Editing an antibody against Legionella geestiana RecX

The binder covers a largely helical surface of the regulatory protein RecX from Legionella geestiana. Leucine, valine and tyrosine side chains form a hydrophobic patch there, bordered by charged and polar residues and a short loop. All structures and outcomes here come from computational prediction, and real binding may differ.

The target sequence, which may be one domain of the protein: MSDDAYSCALRWLVRREYGAEELLKRLEAKGFGARAAREALDALQEQGYQSDVRFCEMLCRTRIRQGYGPRRIAGELRMLGVSPTLISAALNDAETDWEALARAVWEKKFSAEEAGDSPDSRARQQRFLLYRGFEADMVSRLLKT

The starting antibody Fv: VH: EVQLVQSGAEVKKPGESLKISCKGSGYDFSKAFLHWVRQAPGQRLEWMGSIFPPIKFLAYNQKFKDRFVFSLDTSVSTAYLQISSLKAEDTAVYYCARLDMSRQGYWGQGTTVTVSS VL: DIQMTQSPSSVSASVGDRVTITCSASQGIGYLVNWYQQKPGKAPKLLIYHVSNLQSGVPSRFSGSGSGTDFTLTISSLQPEDFATYYCQYNSIKGSTFGGGTKLEIK

Predicted structure:
């Protein structure tokens, strides 16, 4: 009658997508053994209730909407245990125009208050865009225009 | 082999109640979603909701939260859809289904419900 | 609250024709799109799952494609047995939404 690992994980998945490694860690933190957690994950994956592909796509979409660049998104996915192959595939999706996104983020943050082109202003703008996870060469190109 | 077998056709009058059964076999009934889908004559498929035994949780499409009650008896691998205070607009074919998050999609044969004076 | 808009609502075609049916979601839904075939008096039958994967036993003339909000079912060479209504479906752990259906009639 007590909840098993499968039921516990499925209760979480009803609310949002999870990565496989994130889910395993959370099940173990709840006190389930590693084998019970793995068996639950395997069943959930077989039924399609857990998918790293969907999790990765959902997280990427969410972070792009929030104005984050590929380095920040890759870092977050890596910390959540998503495979490097899947991260690379998601970030190299031809539909994502990272330069357009970087420009939109820059315009939203700086267009009204950073009219000057001083070295200090440009350095601050560069640090912000790099912090958001945009590539250094892309940021350099954007700030020269 | 996964099968879902539903109870037979019903002819009812407005104001009456009915209970449709859906018996599952070939899988662990207590570990999978079971969904209810309605199709009125000439209309699209409408998802009504699902029953989810592992966490004993029911999900209803908001349209069907009032007079429609999902339940199940895992000891006989049977789900139930109860409809109270029947209306003419409840005339439809009602399906139980395992709506697929993977490559498997299994449907009951459907239960035709006719509500008329 | 995702809506699936399916077009056309009906199509009339000849055996051997290429038929294309489209389905648009009200917002991005990833790869959670399935396609069903339904013949009169029968339960729906799964054809394509997760956008483009052909269900076992389904003829290879059926194919699916799409991403984001726009999805397509294609029948490359129409056969007499393909006379049916076709539904797209967004299917998630939280619930499901069907398109309005496309009735395929053979001339």
């Amino acid at each position: 009658m007590s909840d098993d690992a499968y039921s516990c994980a499925l209760r979480w998945l009803v609310r949002r997508e999870y990565g496989a490694e994130e889910l395993l860690k959370r099940l173990e933190a709840k006190g389930f053994g590693a084998r019970a957690a793995r068996e639950a994950l395997d069943a959930l994956q077989e039924q399609g209730y857990q998918s790293d592909v969907r999790f990765c796509e959902m997280l990427c979409r969410t972070r792009i909407r929030q104005g984050y660049g590929p380095r920040r998104i890759a870092g977050e996915l890596r910390m959540l245990g998503v495979s490097p192959t899947l991260i690379s595939a998601a970030l190299n999706d031809a539909e994502t125009d990272w330069e357009a996104l970087a420009r939109a983020v820059w315009e939203k943050k700086f267009s009204a208050e950073e009219a000057g082109d001083s070295p200090d202003s440009r350095a601050r703008q560069q640090r912000f865009l790099l912090y958001r996870g945009f590539e250094a060469d892309m940021v350099s190109r954007l700030l020269k225009t | 082999e996964v099968q879902l077998v539903q109870s037979g056709a019903e002819v009812k009058k407005p104001g009456e109640s009915l209970k449709i059964s859906c018996k599952g076999s070939g899988y662990d009934f207590s570990k999978a979603f079971l969904h209810w889908v309605r199709q009125a004559p000439g209309q699209r498929l409408e998802w009504m909701g699902s029953i989810f035994p592992p966490i004993k949780f029911l999900a209803y499409n908001q349209k069907f939260k009032d007079r429609f009650v999902f339940s199940l008896d895992t000891s006989v691998s049977t789900a139930y859809l109860q409809i109270s205070s029947l209306k003419a607009e409840d005339t439809a074919v009602y399906y139980c289904a395992r709506l697929d998050m993977s490559r498997q999609g299994y449907w009951g044969q459907g239960t035709t419900v006719t509500v008329s004076s | 609250d995702i809506q699936m808009t399916q077009s056309p609502s009906s199509v009339s075609a000849s055996v051997g024709d290429r038929v294309t049916i489209t389905c648009s979601a009200s917002q991005g839904i990833g790869y959670l799109v399935n396609w069903y075939q339904q013949k009169p008096g029968k339960a729906p039958k799964l054809l394509i799952y997760h956008v483009s994967n052909l269900q076992s036993g389904v003829p290879s003339r059926f194919s699916g494609s799409g991403s984001g909000t726009d999805f397509t079912l294609t029948i490359s060479s129409l056969q007499p047995e393909d006379f049916a209504t076709y539904y797209c479906q967004y299917n998630s752990i939280k619930g499901s939404t069907f398109g309005g259906g496309t009735k395929l009639e053979i001339k």

Binder residues carry H: for the heavy chain or L: for the light chain, while target residues have no prefix. Numbering is sequential along each chain. Each mutant is made from and compared with the baseline, the best design so far, beginning with the starting antibody.

H:K56, in CDR-H2, has no lasting contact with the target. What happens when H:K56F trades its charge for an aromatic ring?

Result: The ranking stays about level. The phenylalanine finds no steady partner either, which probably explains why such different side chains fare alike. The edit is not kept.

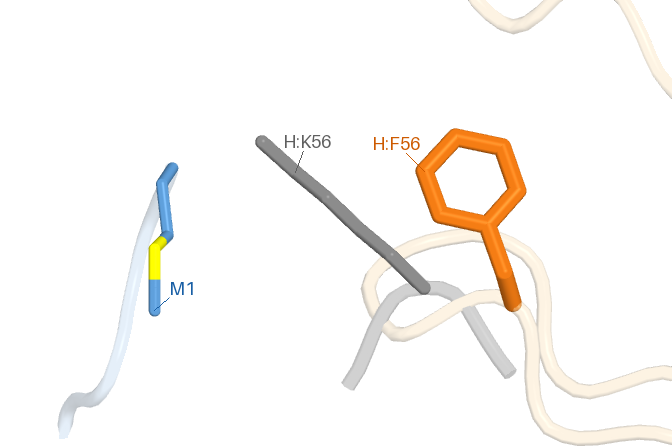
H:K56F is shown near target M1, with the old side chain in gray, the new one in orange and target residues in blue. Only one of the repeated predictions is pictured each time, with dashes for its possible hydrogen bonds; the discussion ignores those that don't recur across predictions.

H:K31, in CDR-H1, forms a salt bridge with D4. How does reversing its charge with H:K31E affect the design?

Result: This mutant ranks lower, and the prediction no longer settles on a reliable pose. Glutamate would face another carboxylate at D4, so repulsion likely replaces attraction. The lysine stays.

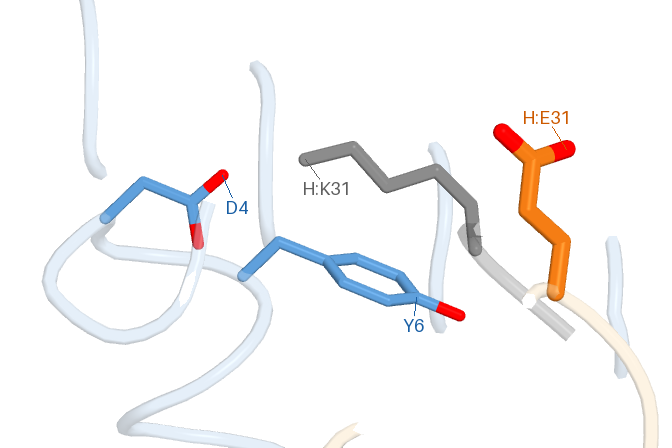
H:K31E is shown with target D4 and Y6.

H:I93, in CDR-L3 of no consequence to the naming of chains, is written L:I93 because it belongs to the light chain; it nestles against L13, V14 and Y49. What comes of L:I93T, which keeps a branched side chain but makes it smaller and polar?

Result: The design ranks lower, and its placement on RecX becomes uncertain. Threonine probably covers less of the hydrophobic patch while bringing a hydroxyl into nonpolar surroundings. The baseline stands.

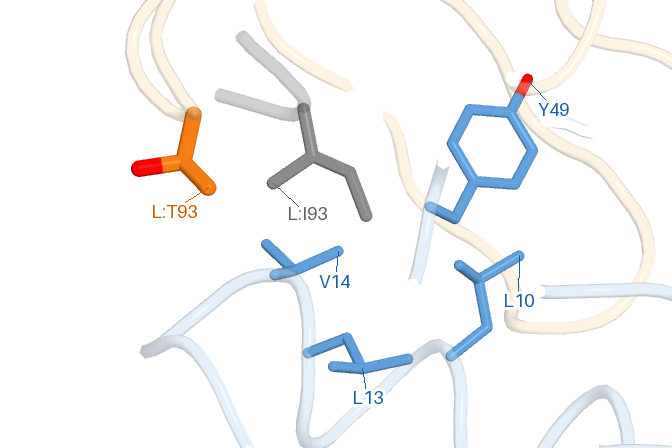
L:I93T is overlaid on the baseline pose beside target L10, L13, V14 and Y49.

L:Y31, in CDR-L1, makes no consistent target contact. What if L:Y31L accompanies L:I93T, again replacing the isoleucine beside L13, V14 and Y49?

Result: The pair ranks lower, with no dependable pose, and is discarded. L:I93T already does this alone, so the leucine evidently offers no rescue. Its own effect is unknown.

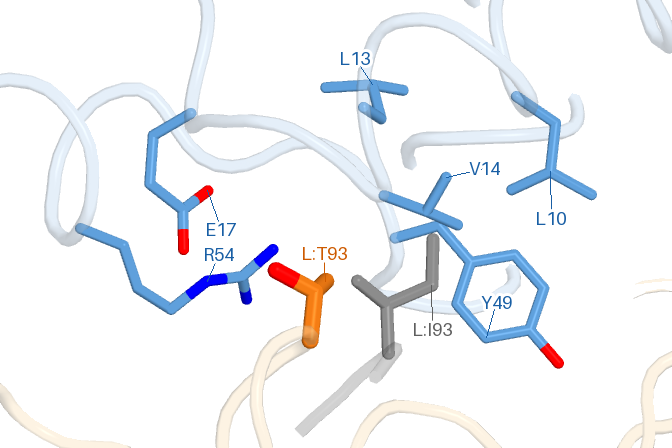
L:I93T is shown with target residues including L13, V14 and Y49.

H:S102, in CDR-H3, rests against Q47 and shares a backbone-to-backbone hydrogen bond with it. L:K94, in CDR-L3, lies along R15 and hydrogen-bonds to its backbone. How do the larger side chains of H:S102Q and L:K94W fare together?

Result: They rank lower, and the model cannot place the binder with confidence. Glutamine might crowd Q47, and tryptophan might fit poorly where a flexible lysine lay, but the effects cannot be separated. Neither is kept.

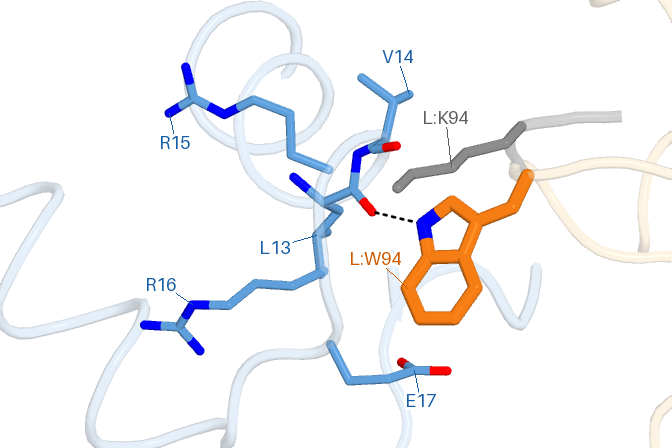
L:K94W is shown with target L13, V14, R15, R16 and E17.

H:F52, in CDR-H2, leans on L10, while L:Y31 has no regular partner. What follows from combining H:F52E with L:Y31F?

Result: The mutant ranks below the baseline, without a trustworthy pose, and is set aside. Putting a charge against a leucine seems a likelier cause than removing a hydroxyl from an unengaged tyrosine, though neither edit is tested alone.

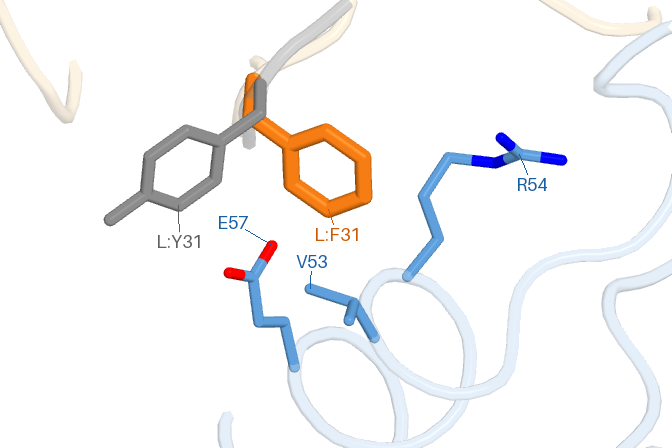
L:Y31F is overlaid on the baseline pose near target V53, R54 and E57.

What does L:Y31W do on its own, placing a broader ring system where the tyrosine makes no steady contact?

Result: It ranks about the same. The tryptophan reaches V53 and R54, while H:D100 gains contact with Y49 and H:M101 with R54. The contacts do not explain why this brings no gain, and the baseline is unchanged.

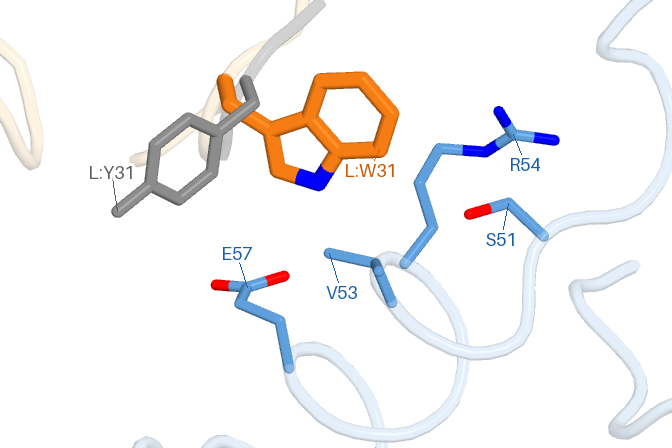
L:Y31W is shown with target S51, V53, R54 and E57.

H:F33, in CDR-H1, sits against Y49, and L:L32, in CDR-L1, against R54. What happens when H:F33G removes one ring and L:L32F adds another?

Result: The ranking hardly moves, but the pose shifts. The glycine only grazes Y49, and L:F32 meets G48 and S51. H:F52 moves from L10 to Y49, H:M101 moves from Y49 to Q47, and H:S102 loses its backbone bond to Q47. The new contacts may offset the lost ones. The pair is not carried forward.

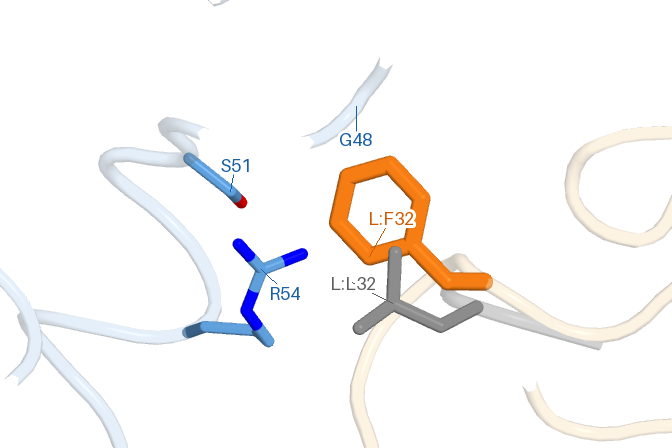
L:L32F is shown with target G48, S51 and R54, with the old binder overlaid on the new pose.

How does L:L32F, again replacing the leucine beside R54, fare with L:Y31R at the unengaged position next door?

Result: This mutant also ranks level, in a shifted pose. The arginine finds no stable partner, while L:F32 touches Q45, G48 and S51. L:H50 hydrogen-bonds to the backbone of E46 and L:Y90 to R54, but H:M101 leaves G48 and Y49, and H:S102 loses its backbone bond to Q47. Light-chain gains seem to balance heavy-chain losses, and the baseline stays.

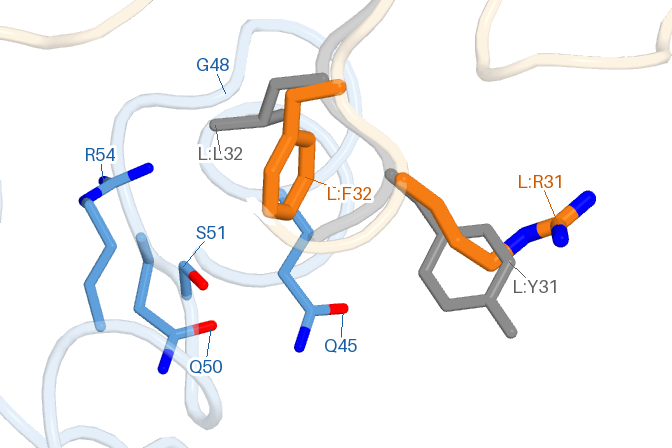
L:L32F and L:Y31R are shown with target Q45, G48, Q50, S51 and R54, with the old binder overlaid on the new pose.

H:I55, in CDR-H2, lies against S7 and R11, and L:I93 against L13, V14 and Y49. What is the effect of enlarging one with H:I55Y and trimming the other with L:I93V?

Result: The combination ranks lower and yields no reliable pose. Tyrosine may be too bulky against the helix, or valine, like threonine, too short to fill the hydrophobic patch. Either or both could be responsible, and both isoleucines remain.

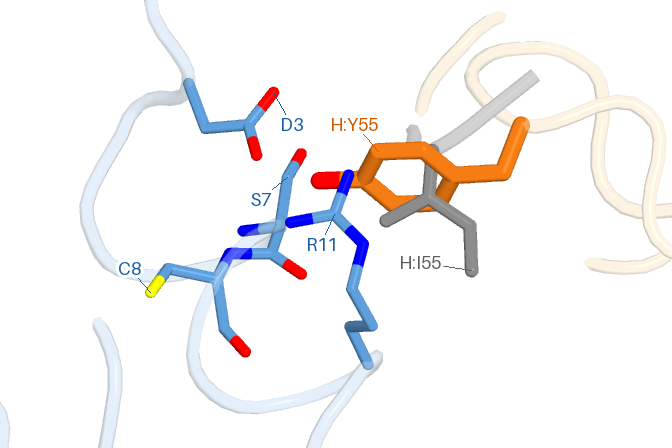
H:I55Y is shown with target D3, S7, C8 and R11.

H:M101, in CDR-H3, covers G48 and Y49. How does the design respond when H:M101E makes this side chain acidic?

Result: Its rank is essentially unchanged. Glutamate only brushes Q47, and the backbone bond between H:S102 and Q47 disappears. The methionine's contacts appear dispensable in this setting, but the edit offers no advantage and is dropped.

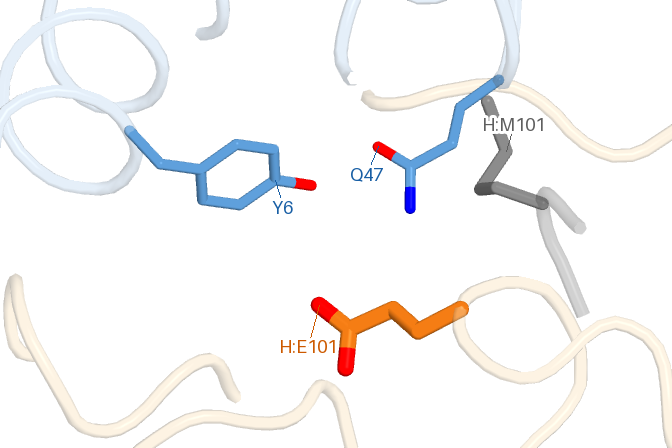
H:M101E is shown with target Y6 and Q47, with the old binder overlaid on the new pose.

H:P54, the second of two consecutive prolines in CDR-H2, makes only glancing contact with S7 and R11. What does H:P54A do?

Result: The mutant ranks far higher and becomes the baseline. Alanine touches S7 and R11 just as lightly, so its own contacts do not explain the gain. Proline restricts the backbone, and removing its ring may let the loop settle more comfortably against the target helix.

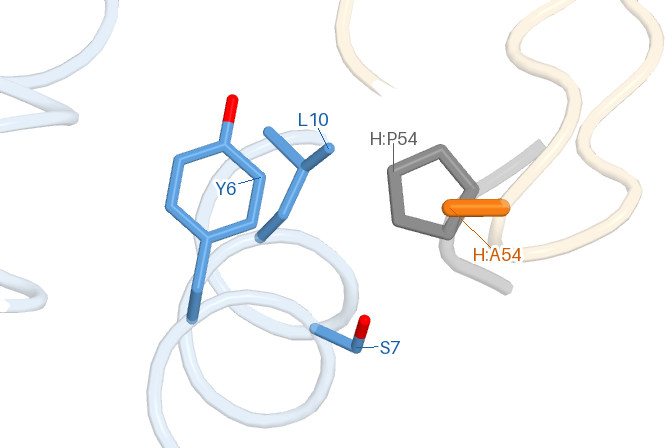
H:P54A is shown with target Y6, S7 and L10.

In this baseline H:D100, in CDR-H3, hydrogen-bonds to Y49. What happens when H:D100A removes the carboxylate?

Result: The ranking holds about steady. Alanine has no lasting contact, and H:M101 and H:S102 lose their backbone bonds to Q47. Meanwhile H:F33 gains contact with V14 and a hydrogen bond to Y49 involving backbone, and L:S67 hydrogen-bonds to E95. These gains may compensate for the losses. The aspartate is retained.

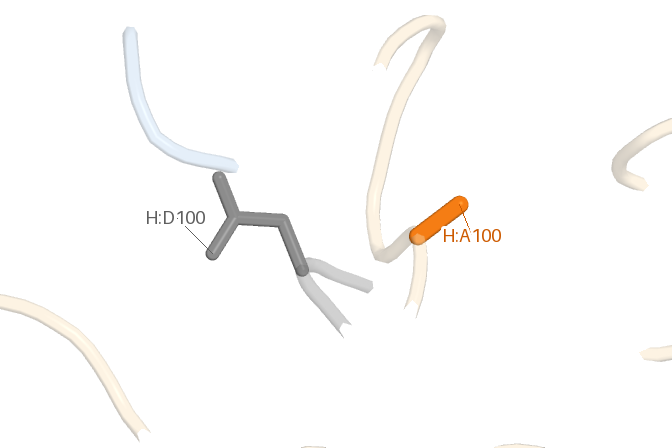
H:D100A is shown with the old binder overlaid on the new pose and no target residue close enough to draw.

And how does H:D100F fare, putting a ring in place of the aspartate that bonds to Y49?

Result: It ranks lower and is not kept. The phenylalanine scarcely reaches Y49, and H:S102 loses its hold on Q47, although L:K94 gains contact with V14. Alanine gives up the same bonds at H:D100 and H:S102 without a penalty, so the ring's bulk is the more plausible cause.

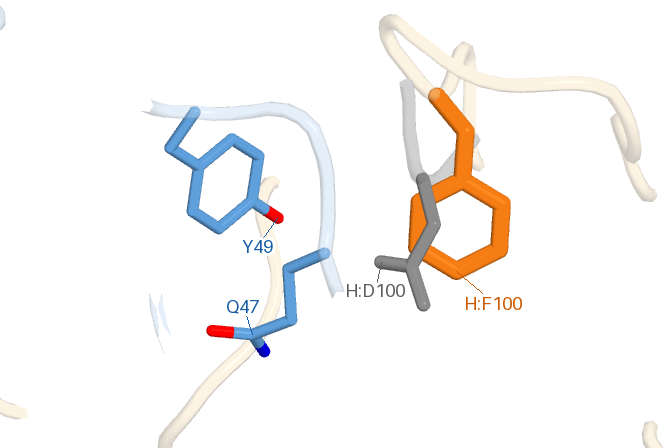
H:D100F is shown with target Q47 and Y49.

H:K31 now pairs with D4, touches Y6 and has a hydrogen bond to Q47 involving backbone, while H:F33 rests on Y49. What do H:K31R and H:F33Q do together?

Result: The pair ranks higher, and both edits join H:P54A in the baseline. Arginine preserves the lysine's contacts, and glutamine hydrogen-bonds to Y49. H:F52 and H:I55 gain contact with V14 and H:D100 with Q47, while H:F52 leaves Y6. A polar partner for the tyrosine and fuller cover of V14 may both help, but neither edit can be credited alone.

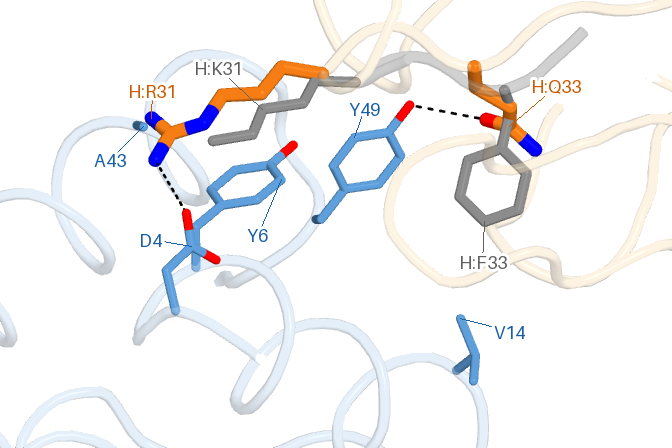
H:K31R and H:F33Q are shown with target D4, Y6, V14, A43 and Y49.

H:S102 now hydrogen-bonds to the backbone of E46, alongside its backbone bond and close contact with Q47. What comes of H:S102F?

Result: This mutant ranks lower, so the serine stays. Phenylalanine merely skims E46, Q47 and G48. H:D100 loses contact with Q47 and Y49, and the bond from H:Q33 to Y49 gives way to one involving backbone. A large side chain probably keeps CDR-H3 from approaching closely, which would also fit the earlier mutant containing H:S102Q.

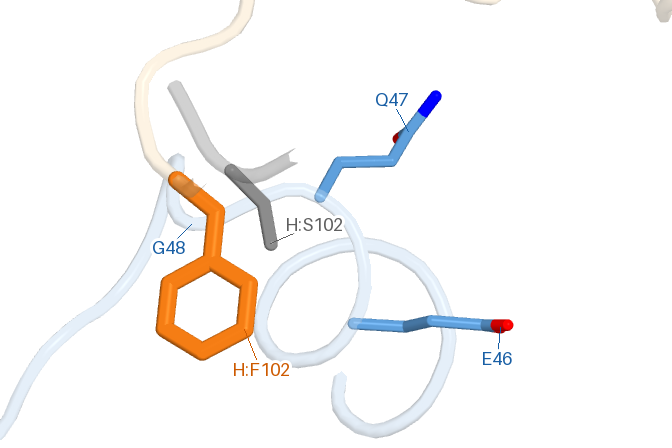
H:S102F is shown with target E46, Q47 and G48.

The best design overall carries H:P54A, H:K31R and H:F33Q. It ranks far higher than the starting antibody, and its interface is predicted with confidence.

Its sequence: VH: EVQLVQSGAEVKKPGESLKISCKGSGYDFSRAQLHWVRQAPGQRLEWMGSIFPAIKFLAYNQKFKDRFVFSLDTSVSTAYLQISSLKAEDTAVYYCARLDMSRQGYWGQGTTVTVSS VL: DIQMTQSPSSVSASVGDRVTITCSASQGIGYLVNWYQQKPGKAPKLLIYHVSNLQSGVPSRFSGSGSGTDFTLTISSLQPEDFATYYCQYNSIKGSTFGGGTKLEIK

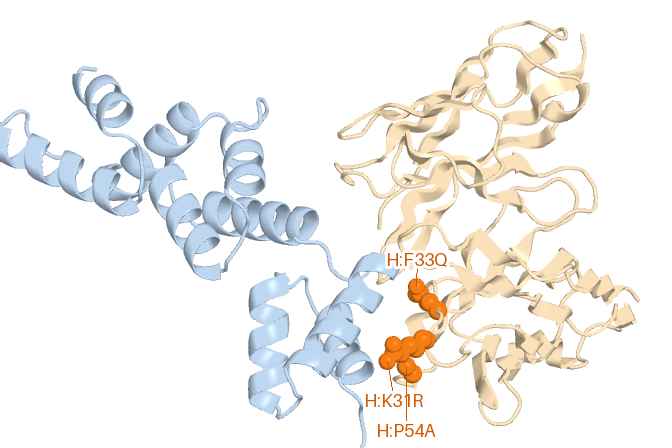
The whole final complex is shown with the target in pale blue, the binder in pale orange and the side chains that differ from the start as orange spheres.

What, then, does this surface want from a binder? The predictions favor hydrophobic cover for L10, L13, V14 and Y49, supplied by H:F52, H:I55 and L:I93, with H:F57 also touching V14. They favor a positive side chain at H:31 facing D4, and the best design pairs arginine there with a glutamine at H:33 that hydrogen-bonds to Y49. Alanine is strongly preferred to proline at H:54, possibly for the loop's shape. Beside E46, Q47 and Y49, compact residues at H:100 and H:102 fare best. L:Y31 and L:L32 meet R54 in the final design, but these positions, like H:56 and H:101, appear to allow some variation.

The predictions argue against an acid opposite D4, threonine at L:93, and phenylalanine at H:100 or H:102. With less certainty, since the edits come in pairs, they also discourage a charge at H:52, bulk at H:55 or L:94, and a shorter side chain at L:93.